Researcher: The target is a YbaB/EbfC DNA-binding family protein from Pseudonocardiaceae: MSEGTARDLFSGDPAAIEAGLDDWVAELERNAEHYQELQRRVDDVRLTATSPNGAVTVTVDASGALVDATFTPKVLNTAPEELGRQLMAAVGQARARITDEVGRAAAETVGGDGAQRITGYYREKFGVPDERPGRRDRAEDVDGSVYHQEGF

The starting design is a 70-residue minibinder: SPPTPEDVALARIIVRIARRRLEAAKAADGANAERIQRKIDGVEELLRRVEAGKMSFTEFEYKLGLVLAQ

Here is the predicted structure of the unmutated complex.
Amino acid sequence: MSEGTARDLFSGDPAAIEAGLDDWVAELERNAEHYQELQRRVDDVRLTATSPNGAVTVTVDASGALVDATFTPKVLNTAPEELGRQLMAAVGQARARITDEVGRAAAETVGGDGAQRITGYYREKFGVPDERPGRRDRAEDVDGSVYHQEGF
Amino acid sequence: SPPTPEDVALARIIVRIARRRLEAAKAADGANAERIQRKIDGVEELLRRVEAGKMSFTEFEYKLGLVLAQ
């Protein structure tokens, strides 16, 4: 509960709050080489998906940016408007996998509470696959751009 | 999800602690002073973005780890 944390900041015990935060910063510093490995893995993330009709295959990076697209001869029998829908479907499919891919990397490198925070950040940005019950679909939250978005 | 006022207050304390630790490291290790200064600049940039409402506290936590790992 965020009000509990805010109360602790303004309680009569600021030294305990600062000591806890100092320990937290020290833990981040001790995890530095694990964060470096995570950064390398995130920079190398490539997720590929093929559109439902098979006309286009896309690759996105961990920022959700489109970094590659290839087309098959099926494009010649796909109307331009349908090809656009196929491309966006493929991009959406690839982006839907980002959270799980980065979350696994975070668990294997940073672990613990750090991995949970990192997964939470990616979940806020890209969501999770449809297998999770109770999700609300906010198209603008996960589909901000077909092209490169700023990552780290 | 913009940071709450409580999130901003926490971020300020965290950056103060991180900066204090980095300044001590910079003073003790002149050979790495430029690299350490980049970390100091990085944590201050994260705070600025949180204060401007441009970064959630979840994103701040994640990116703080990466800045400290540079």

How does it sit?

Modeller: Every structure here, and every gain, loss or tie, is computed rather than measured. The binder's first helix lays Ile13, Ile14 and Ile17 against the target's Leu21, while its arginines pair with the target's Glu18, Asp22 and Glu29. Its third helix covers the target's Trp24, Leu28, Tyr35 and the stretch from Arg117 to Tyr122.

Researcher: The binder's Ile13 rests on the target's Leu21. Does I13Y bring stronger binding?

Modeller: No, predicted binding about matches the start, which remains the current lead. The tyrosine adds contact with the target's Phe10 and Glu18, but extra coverage here apparently buys little.

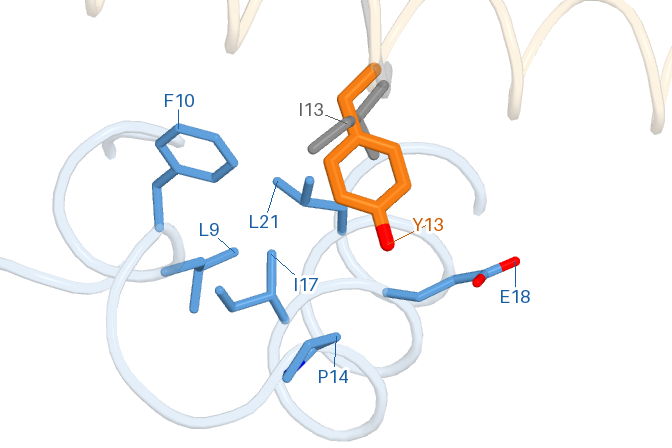
I13Y near the target's Phe10, Glu18 and Leu21, with the old side chain gray, the new one orange and target residues blue. Only one of the repeated predictions is pictured each time, with dashes for its possible hydrogen bonds; some don't hold up in repeat predictions, and the text doesn't count them.

Researcher: Would ordering I13A, at that same spot, give me a better binder?

Modeller: Yes, a better one by prediction, and it becomes the current lead. Alanine only grazes the target's Leu21, but the binder's Ile17 and Arg20 now reach the target's Glu18. The tyrosine mutant has that Arg20 salt bridge too, so it cannot be the whole explanation.

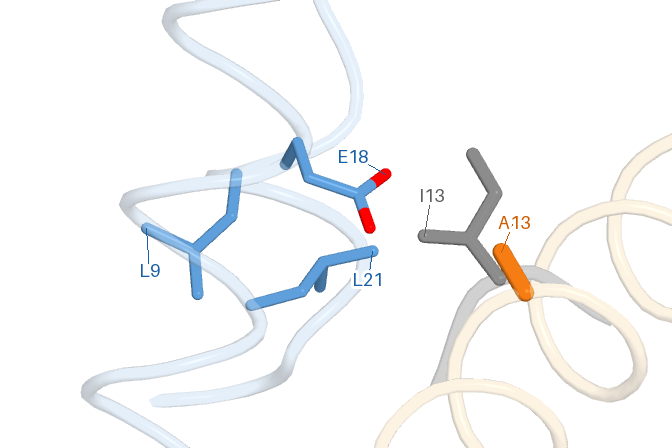
I13A beside the target's Leu9, Glu18 and Leu21.

Researcher: On the third helix, the binder's Tyr62 lies against the target's Ile118, Tyr121 and Tyr122. Judge Y62L: does binding drop?

Modeller: Yes, predicted binding drops sharply. The mutant has no reliable docked arrangement, so I can't describe new contacts. Leucine probably cannot replace a broad ring among those target side chains.

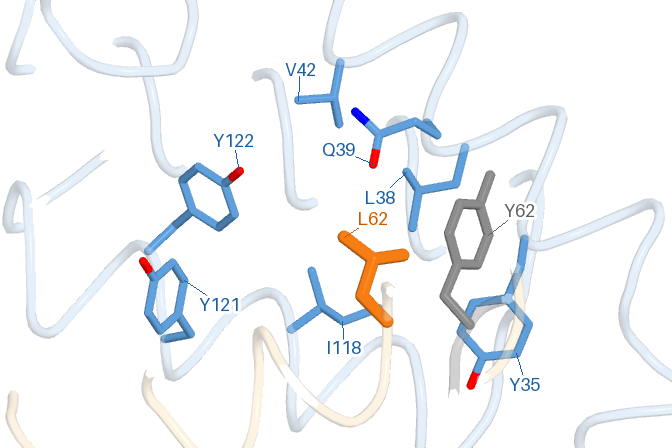
Y62L with the target's Ile118, Tyr121 and Tyr122.

Researcher: The binder's Gly65 just brushes the target's Leu28 and Tyr35. Does G65A reduce affinity?

Modeller: Yes, it reduces the computed affinity. The methyl group meets both residues, but the binder's Ser1 and Thr58 lose their contacts with the target's Glu124 and Gly120. A small shift in seating might be responsible.

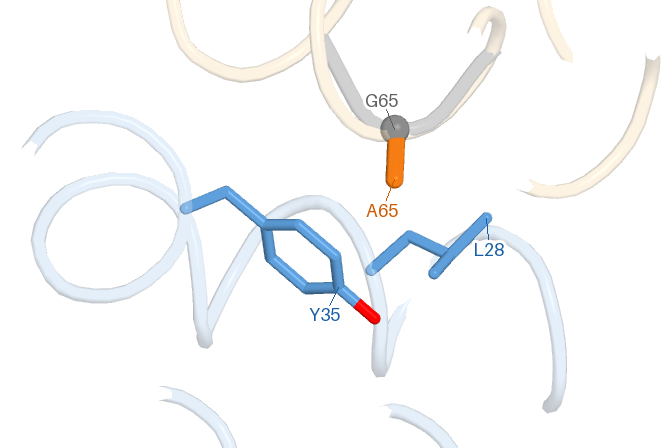
G65A with the target's Leu28 and Tyr35.

Researcher: Now pair G65A with L66F, where the binder's leucine leans on the target's Tyr35. Gain or loss?

Modeller: A predicted gain, and the current lead takes both swaps. Ala65 touches the target's Tyr35, while Phe66 spreads across its Tyr35, Leu38, Gln39 and Ile118. The binder's Tyr62 also hydrogen-bonds to the target's Tyr122. Since G65A alone does worse, the benefit likely comes from the larger ring filling a mostly hydrophobic patch.

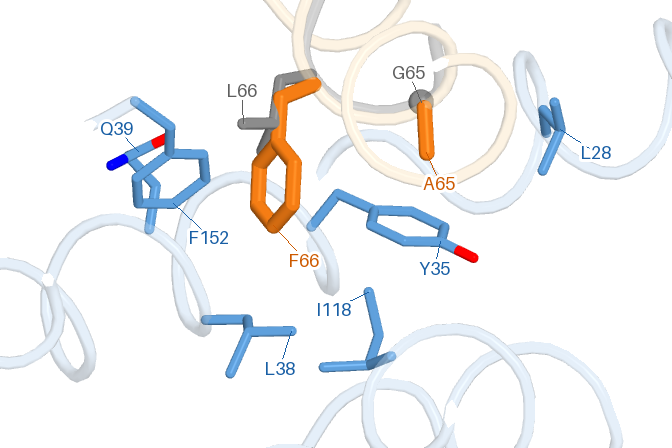
L66F and G65A with the target's Leu28, Tyr35, Leu38, Gln39 and Ile118.

Researcher: The binder's Glu61 touches the target's Thr5, Trp24 and Arg117, and hydrogen-bonds to the backbone of its Ala6. Is E61L likely to be harmful?

Modeller: Yes, harm is expected. Leucine contacts the target's Ala6, Phe10 and Trp24, but leaves Arg117 and cannot make that hydrogen bond. The site seems to need a polar tip as well as packing.

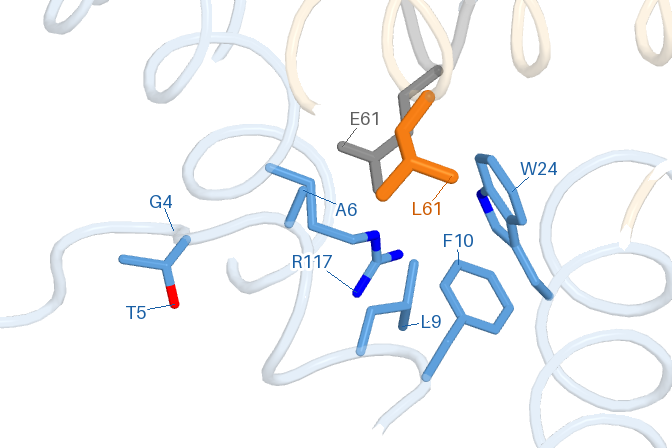
E61L among the target's Thr5, Ala6, Phe10, Trp24 and Arg117.

Researcher: The binder's Ala9 has no lasting target contact, and its Ile17 meets the target's Glu18, Leu21, Asp22 and Val25. Do A9E and I17V together strengthen binding?

Modeller: Yes, modelled binding is stronger, and both join the current lead. Glu9 skims the target's Phe10, and Val17 keeps all of isoleucine's partners except Glu18. These contacts don't explain the gain, and neither swap can be credited alone.

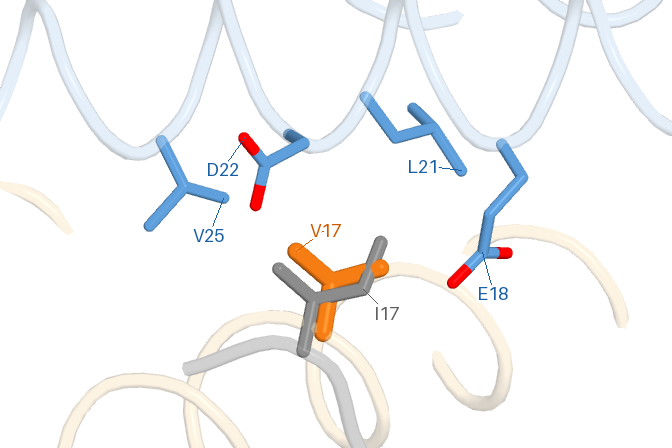
I17V with the target's Glu18, Leu21, Asp22 and Val25.

Researcher: The binder's Asp7 forms a salt bridge with the target's Arg7. Its Tyr62 touches the target's Ile118, Tyr121, Tyr122 and Phe152, hydrogen-bonding to Tyr122. Would D7S with Y62F give me a better binder?

Modeller: No, a much worse one is predicted. Ser7 makes no steady contact, and the binder's Leu10 and Phe57 also let go of the target's Arg7. Phe62 keeps most of the packing but loses Phe152 and the hydrogen bond. Either missing polar link could matter.

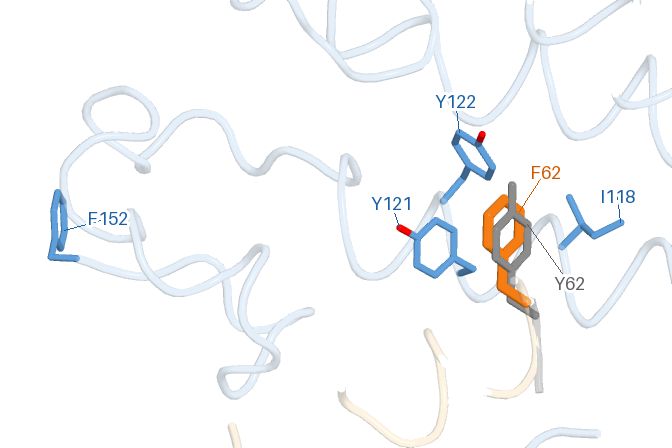
Y62F with the target's Ile118, Tyr121, Tyr122 and Phe152.

Researcher: The binder's Phe66 covers the target's Tyr35, Leu38, Gln39 and Ile118. Does binding drop with F66H?

Modeller: Yes, it falls steeply in the prediction. Histidine hydrogen-bonds to the target's Gln39 but gives up the packing. A smaller, polar ring seems a poor match for this greasy surface.

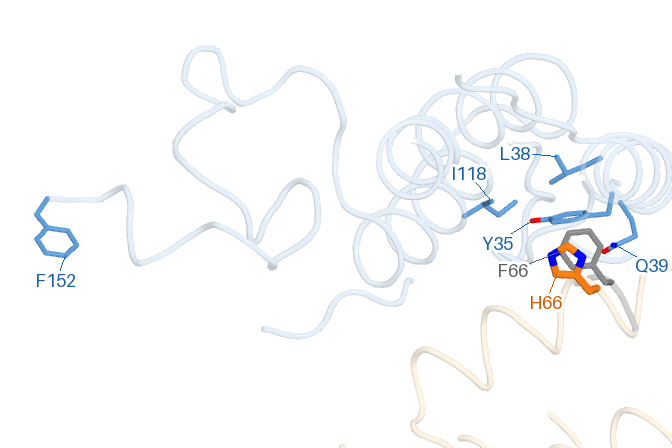
F66H with the target's Tyr35, Leu38, Gln39 and Ile118.

Researcher: The binder's Ile14 sits against the target's Leu21 and Trp24. Does I14F reduce affinity?

Modeller: Yes, it lowers the expected affinity. The ring keeps both partners and reaches the target's Ala6, but the binder's Phe57 and Glu61 lose their links to Ala6, and its Leu10 leaves Leu21. The added bulk probably displaces its neighbours.

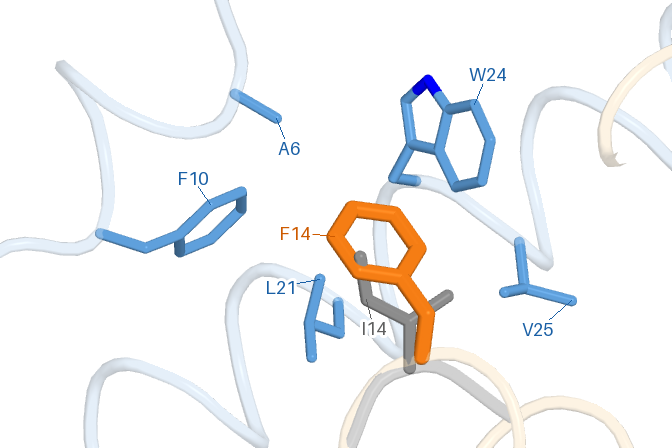
I14F with the target's Ala6, Leu21 and Trp24.

Researcher: Back to the binder's Glu61, which touches the target's Thr5, Ala6, Trp24 and Arg117. Is E61A a gain or a loss?

Modeller: A large predicted loss. Alanine retains only the target's Trp24, and the binder's Leu10 slips off the target's Ala6 and Leu21. Leucine at 61 costs less, suggesting that glutamate's length and polar end both contribute.

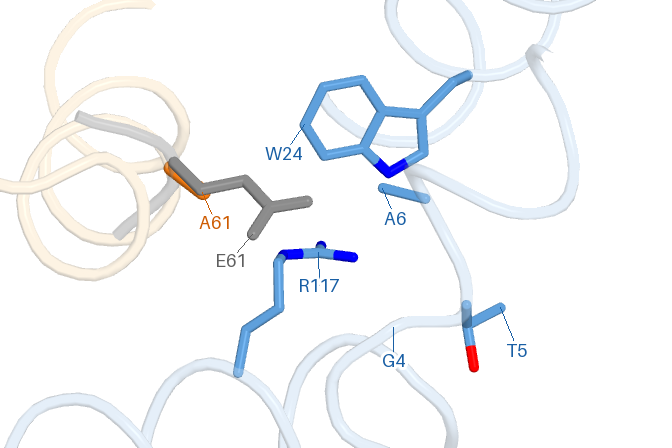
E61A with the target's Thr5, Ala6, Trp24 and Arg117.

Researcher: The binder's Ala65 contacts the target's Tyr35. Is A65P likely to be harmful?

Modeller: No, it is predicted to help, and it enters the current lead. Proline touches the target's Leu28 as well as Tyr35. G65A alone reaches both without benefit, so proline's shape or rigidity may be what counts, even though it often disrupts helices.

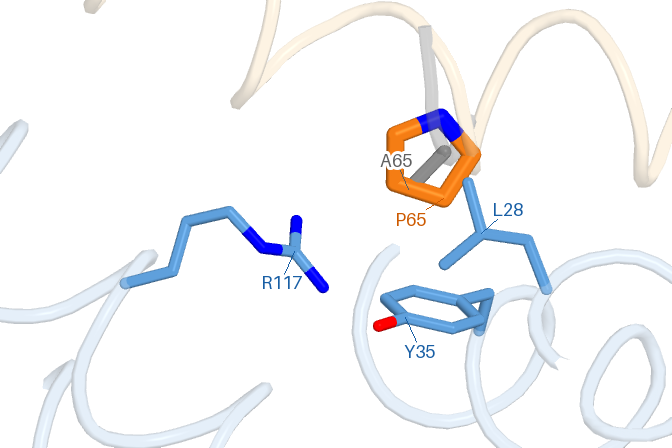
A65P with the target's Leu28 and Tyr35.

Researcher: The binder's Val17 meets the target's Leu21, Asp22 and Val25, and its Leu64 meets the target's Trp24 and Leu28. Do V17R and L64V together strengthen binding?

Modeller: No, computed binding weakens. Arg17 forms salt bridges with the target's Glu18 and Asp22, but the binder's Arg20 and Arg21 lose theirs to Asp22, perhaps through competition. Arg17 also leaves the target's Val25, and Val64 falls short of its Leu28. Either swap could be responsible.

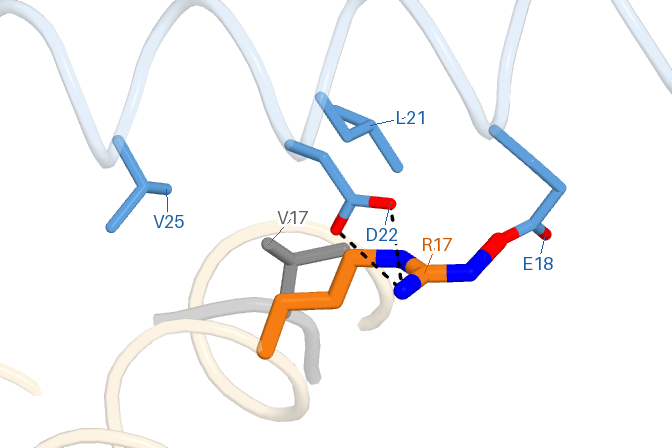
V17R with the target's Glu18, Leu21, Asp22 and Val25.

Researcher: The binder's Arg21 pairs with the target's Asp22 and Glu29 and lies along its Val25 and Ala26. Would ordering R21L give me a better binder?

Modeller: No, the prediction is a worse binder. Of those partners, leucine holds only Val25. Arginine likely suits this spot because its stem covers nonpolar residues while its charge serves two acids.

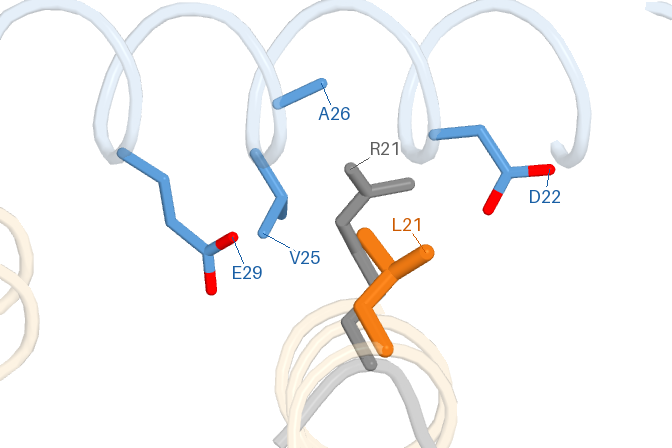
R21L with the target's Asp22, Val25, Ala26 and Glu29.

Researcher: Take E61Q with P65W. The binder's Glu61 touches the target's Thr5, Ala6, Trp24 and Arg117, and its Pro65 touches the target's Leu28 and Tyr35. Does binding drop?

Modeller: Yes, modelled binding drops a long way. Gln61 contacts the target's Ala6 and Phe10 without the backbone hydrogen bond, while Trp65 turns to the target's Trp24 and Arg117. The big ring may be taking over position 61's space, but the two effects can't be separated.

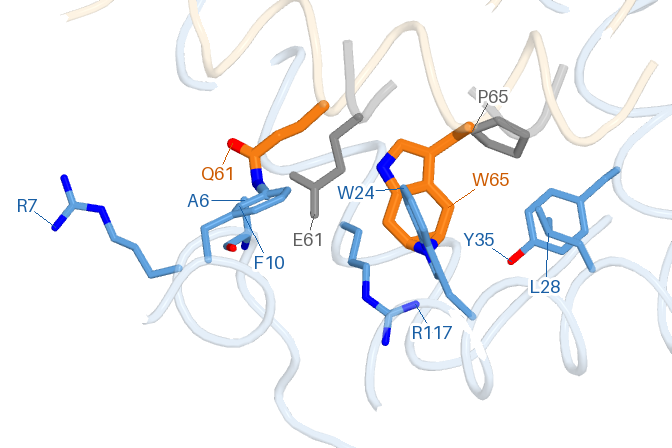
E61Q and P65W with the target's Ala6, Phe10, Trp24, Leu28, Tyr35 and Arg117.

Researcher: The binder's Glu59 lies on the target's Tyr121. Its Ala69 touches the target's Ala32 and makes a backbone hydrogen bond to Gln36. Do E59L and A69V together reduce affinity?

Modeller: Yes, they greatly reduce predicted affinity. Leu59 stays on Tyr121, and Val69 keeps alanine's contacts while adding packing on the target's Tyr35 and Gln36. The contacts explain neither the loss nor which swap causes it.

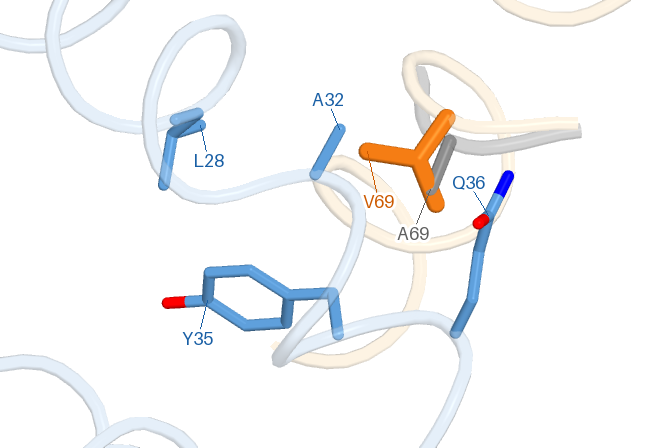
A69V with the target's Ala32, Tyr35 and Gln36.

Researcher: Which design comes out best overall?

Modeller: The one carrying A9E, I13A, I17V, G65P and L66F. It is predicted to bind far better than the start, with a confidently modelled interface.

Its sequence is: SPPTPEDVELARAIVRVARRRLEAAKAADGANAERIQRKIDGVEELLRRVEAGKMSFTEFEYKLPFVLAQ

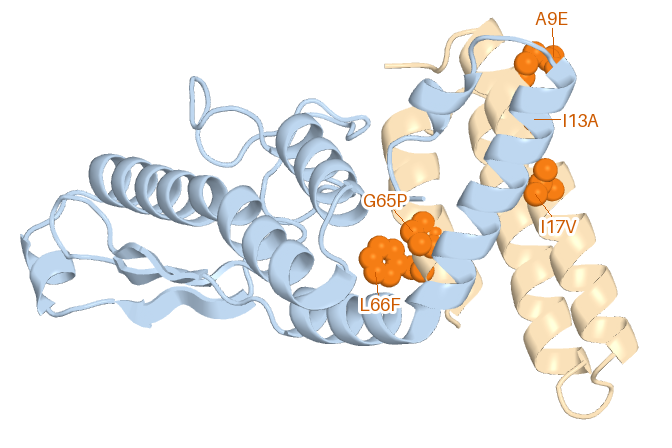
The final complex, with the target pale blue, the binder pale orange and side chains that differ from the start as orange spheres.

Researcher: So what does this target want from a binder?

Modeller: On the binder's third helix, the predictions favor tyrosine at 62 against the target's Ile118, Tyr121 and Tyr122, and phenylalanine at 66 over its Tyr35 and Leu38. They favor glutamate at 61, reaching the backbone of the target's Ala6, and compact proline at 65 against its Leu28 and Tyr35.

On the first helix, they favor alanine at 13, isoleucine at 14 against the target's Leu21 and Trp24, and arginine at 21 facing its Asp22 and Glu29. Support for the binder's Asp7, Glu9, Val17, Glu59, Leu64 and Ala69 is less certain, since it comes only from paired swaps.

They argue against leucine at 62, a polar ring at 66, aromatic bulk at 14, and trading the charged side chains at 21 or 61 for nonpolar ones. Extra contacts alone are no guarantee of better predicted binding, especially when neighbouring residues lose theirs.